# A two-helix minibinder against an archaeal phosphatase

The starting design is a 63-residue minibinder that lays both of its helices across helix, loop and strand residues of D,D-heptose 1,7-bisphosphate phosphatase from a Nitrososphaerota archaeon. Nothing here rests on measurement: every structure and every effect on binding is a prediction.

The target sequence is: MKNKTVFLDRDGVINEQRIDHIKNIDEFKIFSGVGEAIKLLKEKGYLVIIITNQSVIGRKIISETKLEEIHLKLKNYLKQYNTYVDSIYYCPHTPEQNCNCRKPKPGLLIKASEDFNIDLGESYFIGDSEGDLTAASEAECKGILLKKDQTLLEIVKKYFN

The starting binder is: QRQSREERRRRARRLIREAERQLAVARHYQRRNRGDPEKQRRYTASFRDMMEVLANLYAELSQ

The binder's first helix runs from the target's acidic Glu36 and Glu43, past the exposed backbone around Gly45, to Asn117. The second begins near target Lys111 and Asp115, crosses the strand at Ser87 to Tyr89, and ends along the loop from Asn82 to Tyr84. Each round makes substitutions in the best design so far and is judged against it.

## The edges of the interface

Round 1 makes L57N, late in the second helix, and predicted binding is far weaker. Binder Leu57 rests against target Asn82, whereas the variant cannot be placed on the target with confidence. Asparagine is about leucine's size but polar and less comfortable in a helix, so it may cost both packing and helical stability.

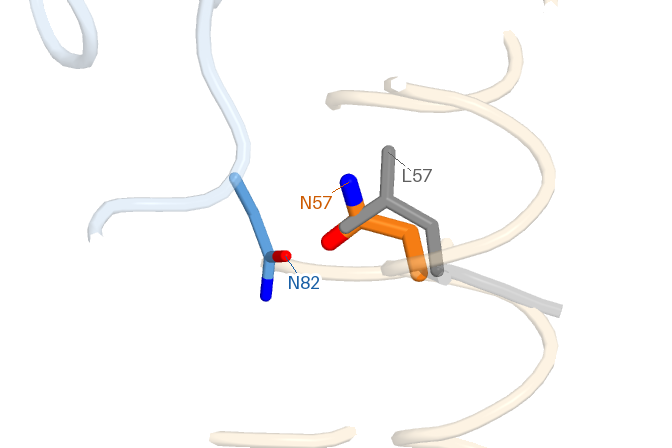
L57N laid onto the earlier pose, with the old side chain in gray, the new one in orange and target Asn82 in blue. The close-ups each come from a single predicted structure, whose polar contacts are dashed; the text counts only contacts that most of the models share.

Round 2 tries K39E near the start of that helix, and the modelled interaction gets much weaker. Binder Lys39 lies against target Asp115 and forms a salt bridge with it. No reliable pose emerges with glutamate, plausibly because an attraction becomes a repulsion between carboxylates.

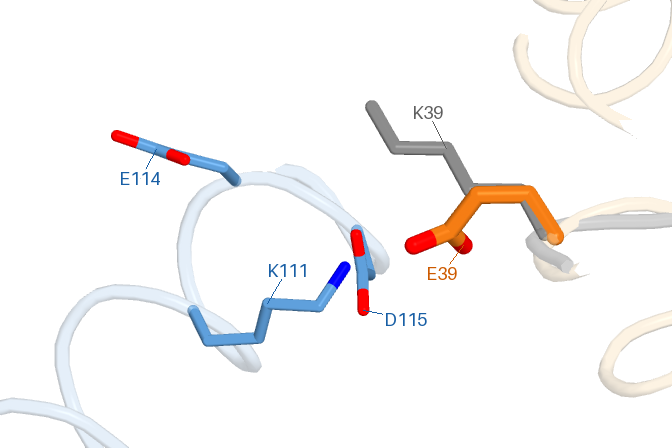
K39E overlaid on the earlier pose, beside target Lys111, Glu114 and Asp115.

With Y29H in round 3, predicted binding is again far weaker. Binder Tyr29, late in the first helix, leans on target Asn117 and hydrogen bonds to it. Histidine's smaller, more polar ring may suit this spot poorly, though the variant's placement is too uncertain to tell.

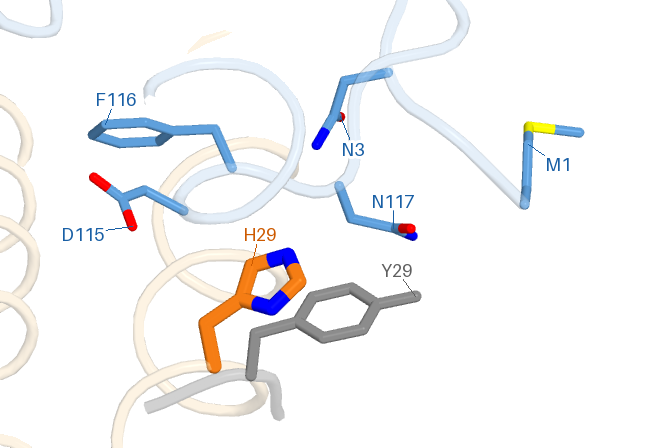
Y29H superimposed on the earlier pose, near target Asn3, Phe116 and Asn117.

## The Gly45, Asn3 and Asn82 loops

Round 4 introduces R21Y in the first helix, and the modelled interaction weakens sharply. Binder Arg21 donates a hydrogen bond to the backbone of target Gly45. Tyrosine leaves no dependable pose, perhaps because a rigid ring cannot bring its donor to where a flexible arginine reaches.

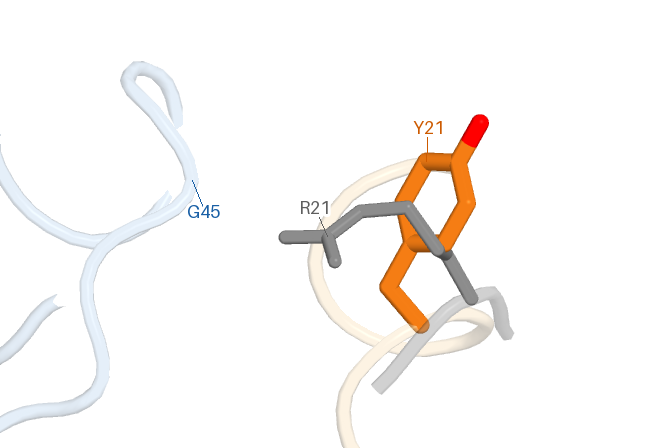
R21Y laid onto the earlier pose, next to target Gly45.

Round 5 combines R11N/A19T/N56Q, and predicted binding is much weaker. Binder Arg11 forms salt bridges with target Glu36 and Glu43, while binder Ala19 only grazes target Tyr84, and binder Asn56 only brushes target Lys79 and Asn82. The variant has no trustworthy placement, and the blame cannot be assigned to any one substitution.

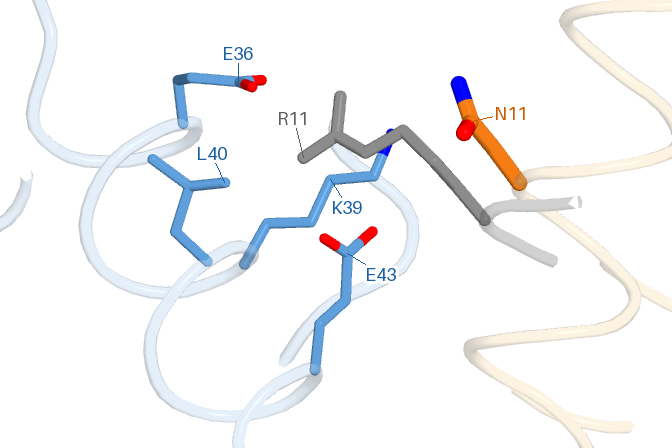
R11N with target Glu36, Lys39, Leu40 and Glu43.

V25N, in round 6, leaves predicted binding about the same. Binder Val25, on the first helix, hardly reaches target Met1 and Asn3, whereas asparagine hydrogen bonds to Asn3. Binder Arg14 also settles against target Glu43, and binder Gln22 bonds to target Tyr84. Exposed polar groups give up water to pair with each other, which may be why there is no net gain. Valine stays.

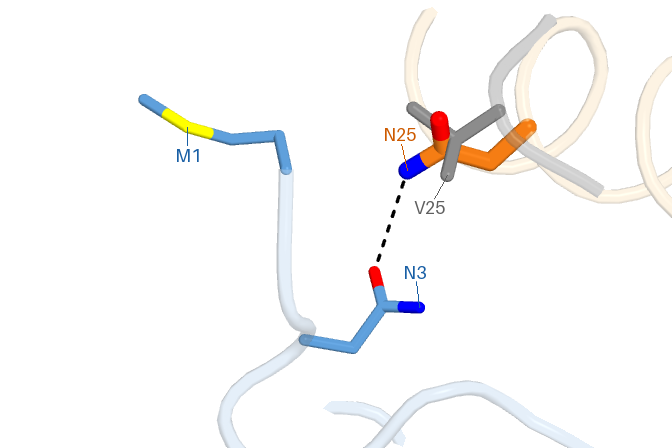
V25N beside target Met1 and Asn3.

Round 7 makes N56D in the second helix, and the modelled interaction gets weaker. Binder Asn56 makes only glancing contact with target Lys79 and Asn82. Aspartate still skims Asn82 but forms no salt bridge with the lysine. Such marginal contacts do not explain the loss.

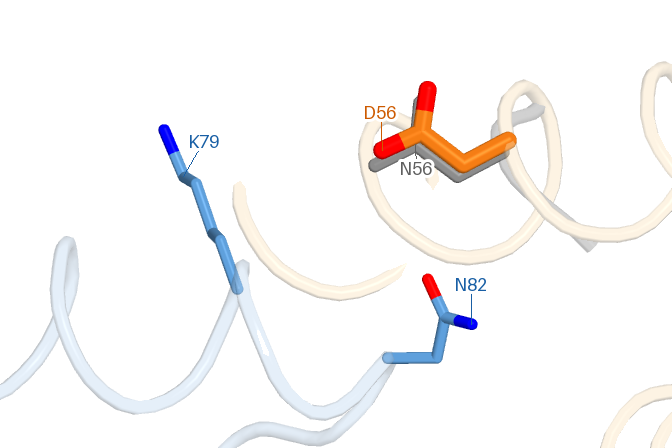
N56D near target Lys79 and Asn82.

Round 8 brings Q22H/V25Q/M50I, and predicted binding is far weaker. Binder Gln22 hydrogen bonds to target Lys42 and the backbone of Gly45 and Tyr46, and binder Met50 lies against target Tyr84; binder Val25 contributes little contact. The variant finds no convincing pose. Histidine may miss the amide's geometry, or branched isoleucine may fit the aromatic ring badly, but the effects cannot be separated.

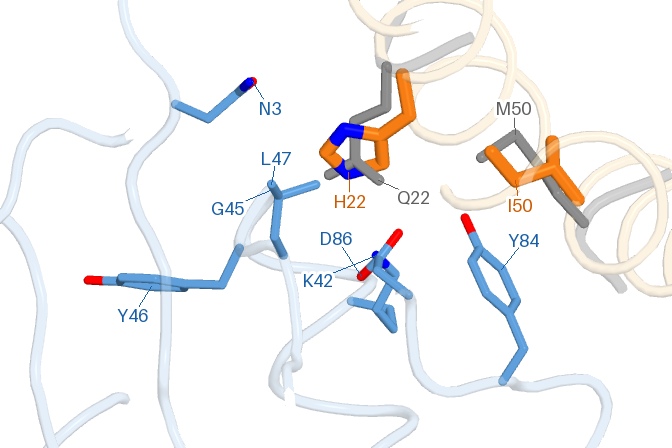
Q22H and M50I overlaid on the earlier pose, among target Lys42, Gly45, Tyr46, Leu47 and Tyr84.

## The Phe116 patch and its surroundings

In round 9, R11L/Y43R/E60D makes the modelled interaction much weaker. Besides removing the charge of binder Arg11, it replaces binder Tyr43, which sits against target Phe116 and hydrogen bonds to the backbone of Asp115. It also shortens binder Glu60, at the fringe of target Asn82. With no reliable pose, lost polar contacts and lost aromatic packing both remain possible causes.

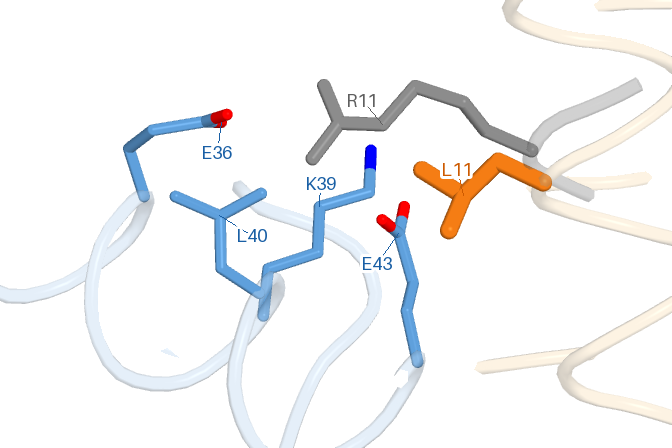
R11L superimposed on the earlier pose, with target Glu36, Lys39, Leu40 and Glu43.

Round 10 tests E18R/R42K/Y43F, and predicted binding weakens greatly. Binder Glu18 rests on target Gly45. Binder Arg42 lies across target Ser87, Tyr89 and Phe116, hydrogen bonding to Ser87 and the backbone of Ile88. The variant's position is uncertain. Lysine lacks arginine's flat array of donors and phenylalanine lacks tyrosine's hydroxyl, so either change could matter, as could the charge reversal at binder position 18.

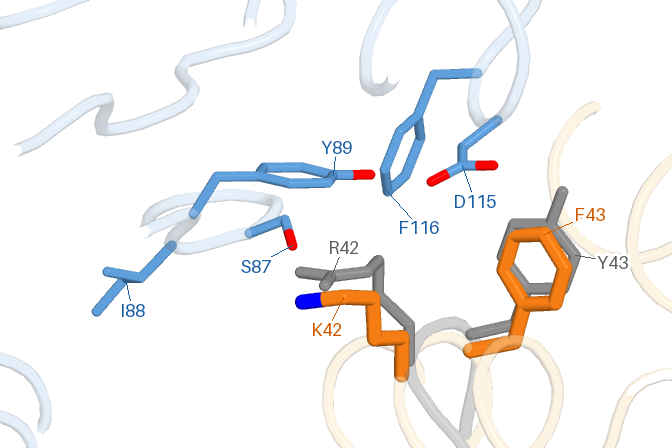
R42K and Y43F with target Ser87, Ile88, Tyr89, Asp115 and Phe116.

Round 11 makes A26N in the first helix, and predicted binding is stronger. Neither alanine nor asparagine holds a lasting contact with the target, so the effect is presumably indirect. Binder Tyr29 trades its hydrogen bond to target Asn117 for bonds to Asn3 and the backbone of Phe116. Binder Gln22 gains target Tyr84 as a partner and releases the backbone of Tyr46, while binder Leu15 comes off target Lys42. A26N is carried forward.

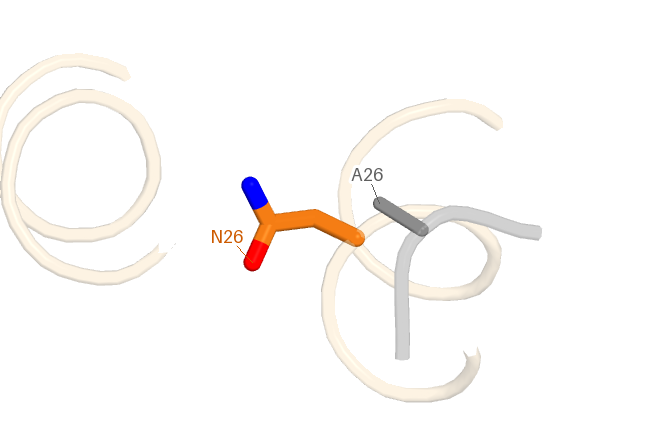
A26N, with no target residue near enough to be drawn.

## The Glu43 helix and the backbone at its end

R11I, in round 12, makes the modelled interaction far weaker. Binder Arg11 pairs with target Glu36 and Glu43 and lies along target Lys39 despite their like charges; isoleucine scarcely reaches Lys39 and Glu43. Binder Tyr29 loses its new hydrogen bonds, although binder Gln22 and Ser46 pick up bonds to the target backbone. A likely reading is that a branched hydrocarbon offers this charged patch no polar partner.

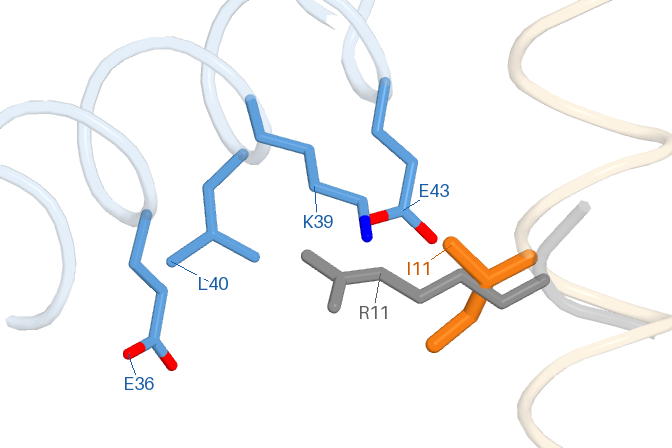
R11I facing target Glu36, Lys39, Leu40 and Glu43.

Round 13 tries R14E/E18S/L57F, and predicted binding is much weaker. It alters the salt bridge from binder Arg14 to target Glu43, along with the binder side chains that rest on target Gly45 and Asn82, and no dependable pose remains. Placing an acid opposite target Glu43 looks unfavorable, but this round does not isolate it.

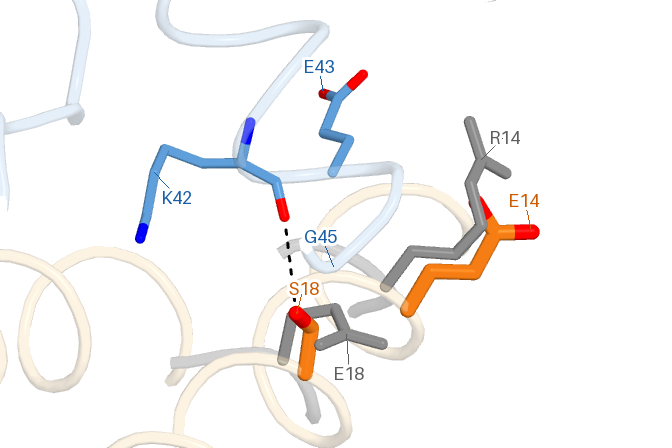
E18S and R14E near target Lys42, Glu43 and Gly45.

Round 14 tries E18N/V53A/N56G, and the modelled interaction gets stronger. Binder Asn18 keeps glutamate's contact with target Gly45 and adds hydrogen bonds to the backbone of Lys42 and Glu43. That makes chemical sense, since the end of a helix exposes carbonyls, to which an amide can donate and a carboxylate cannot.

On the second helix, binder Ala53 retains valine's contacts with target Thr83 and Tyr84 but not Asn82, and binder Gly56 uses its backbone to bond to target Asn82, which was also Asn56's partner in the preceding design. Binder Leu15 returns to target Lys42, and binder Gln22 and Ser46 bond to the backbone of target Tyr46 and Asp86, respectively. All three substitutions are kept, and the credit belongs to the set.

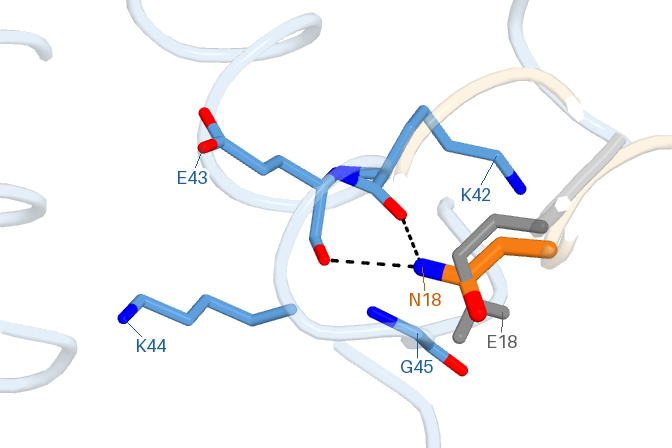
E18N beside target Lys42, Glu43, Lys44 and Gly45.

## The target's N-terminus and the binder's tail

With Y29M in round 15, predicted binding is essentially unchanged. Binder Tyr29 now lies against target Phe116 and bonds to its backbone, while methionine merely grazes target Asp115. Binder Gln22 also loses its bond to the backbone of target Tyr46. The contacts do not explain why methionine is tolerated when histidine, in the starting design, is not. Tyrosine is retained.

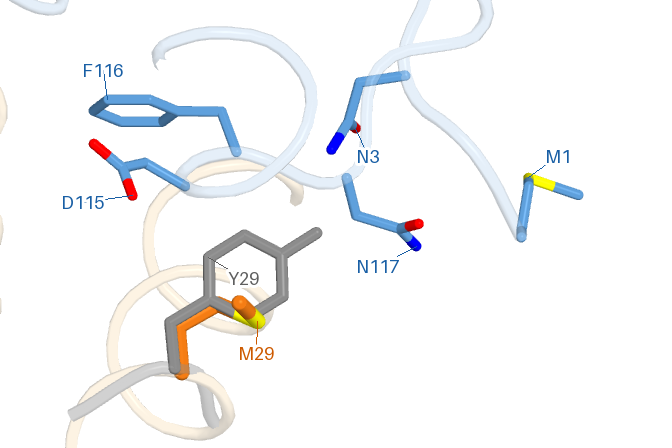
Y29M with target Asn3, Asp115, Phe116 and Asn117.

Round 16 makes V25Q alone, and predicted binding is stronger. Where binder Val25 only skims target Asn3, glutamine hydrogen bonds to it. Asparagine makes that bond in round 6 without benefit, so glutamine's longer reach or greater liking for helices may be what counts, though the surrounding design also differs. The result suggests that V25Q is not the main trouble in round 8, and it joins the best design so far.

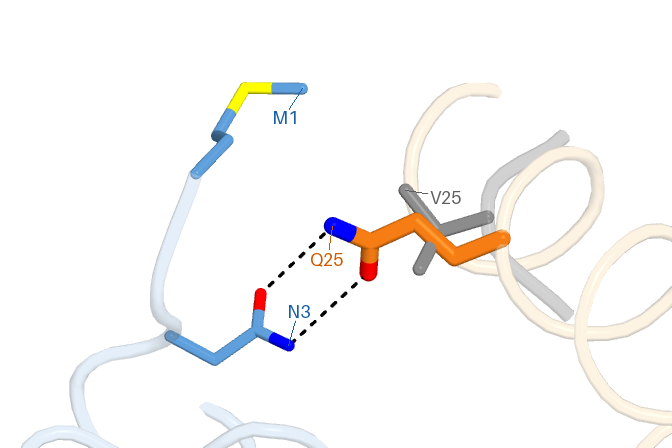
V25Q next to target Met1 and Asn3.

Round 17 introduces S62A, and the modelled interaction holds about level. This position is at the tail of the second helix, where neither serine nor alanine consistently meets the target. The substitution is not adopted.

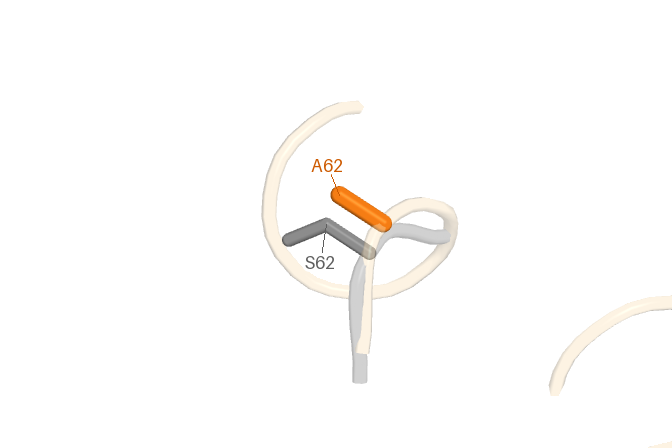
S62A, with no target residue within drawing distance.

## The acidic patch and the Asn82 loop

R11S, in round 18, leaves predicted binding about where it is. The salt bridges from binder Arg11 to target Glu36 and Glu43 give way to a serine hydrogen bond with Glu43, and the close approach to positive target Lys39 disappears. A positive charge therefore seems dispensable here. Set beside isoleucine, serine suggests that a polar contact with target Glu43 is what matters, perhaps helped by the relief of repulsion. Arginine stays.

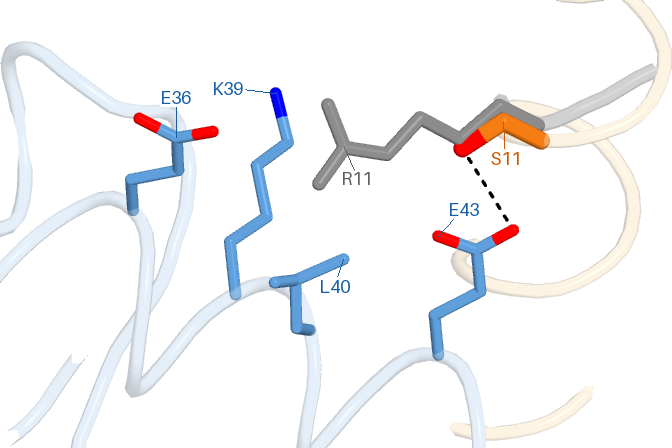
R11S with target Glu36, Lys39, Leu40 and Glu43.

Round 19 combines R11G/A53L/G56Q, and the modelled interaction gets far weaker. Binder Gly11 lacks arginine's salt bridges and hardly meets target Glu43. Binder Leu53 keeps target Tyr84 but exchanges Thr83 for Asn82, and binder Gln56 bonds to the backbone of target Lys79 as well as to Asn82. Elsewhere, binder Arg14 and Ala19 lose their packing against target Glu43 and Tyr84, and binder Glu60 loses a salt bridge to target Lys39. The missing polar side chain, added bulk against the loop, or both may be responsible. None of these substitutions is kept.

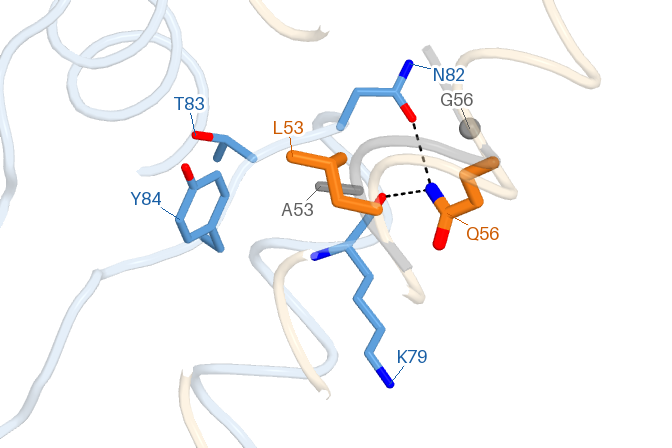
A53L and G56Q against target Lys79, Asn82, Thr83 and Tyr84.

## The interface as a whole

The best design overall carries E18N/V25Q/A26N/V53A/N56G, and its predicted binding is far stronger than that of the starting design.

Its sequence is: QRQSREERRRRARRLIRNAERQLAQNRHYQRRNRGDPEKQRRYTASFRDMMEALAGLYAELSQ

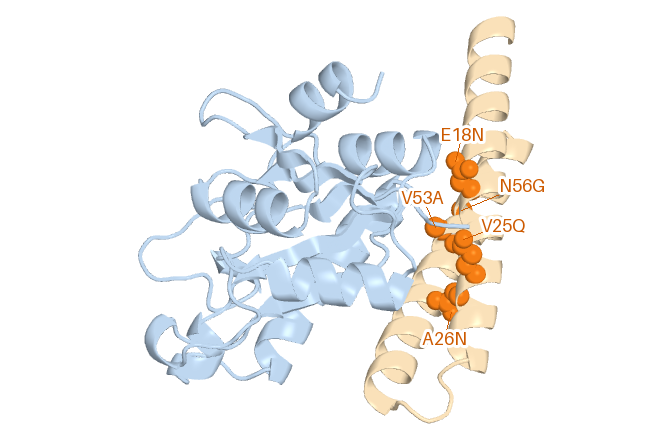
The final complex, with the target in pale blue, the binder in pale orange and the side chains that differ from the start as orange spheres.

Along the first helix, the predictions favor polar side chains with hydrogen bond donors. Target Glu43 is met by binder Arg14 and by arginine or serine at position 11. Binder Asn18 and Arg21 address the target backbone from Lys42 to Gly45, binder Gln22 links target Lys42 and Tyr84, and binder Gln25 reaches target Asn3. Binder Asn26 appears to help indirectly, and position 29 accepts tyrosine or methionine. Of the retained substitutions, only A26N and V25Q show their benefit individually.

Along the second helix, the favored design matches charges, pairing binder Glu38, Lys39, Arg41, Asp49, Glu52 and Glu60 with target Lys111, Asp115, Glu68, Lys75, Lys79 and Lys39, respectively, though most of these pairs are not tested alone. Binder Arg42 and Tyr43 combine flat surfaces with donors around target Phe116. The target's Asn82 to Tyr84 loop takes nonpolar binder Met50 and Leu57, with small residues at 53 and 56.

The predictions disfavor an acid at binder position 39 or 56, isoleucine at 11, tyrosine at 21, histidine at 29 and asparagine at 57. They also argue for caution with binder Arg14, Gln22, Arg42, Tyr43 and Met50, although that evidence comes only from combined substitutions.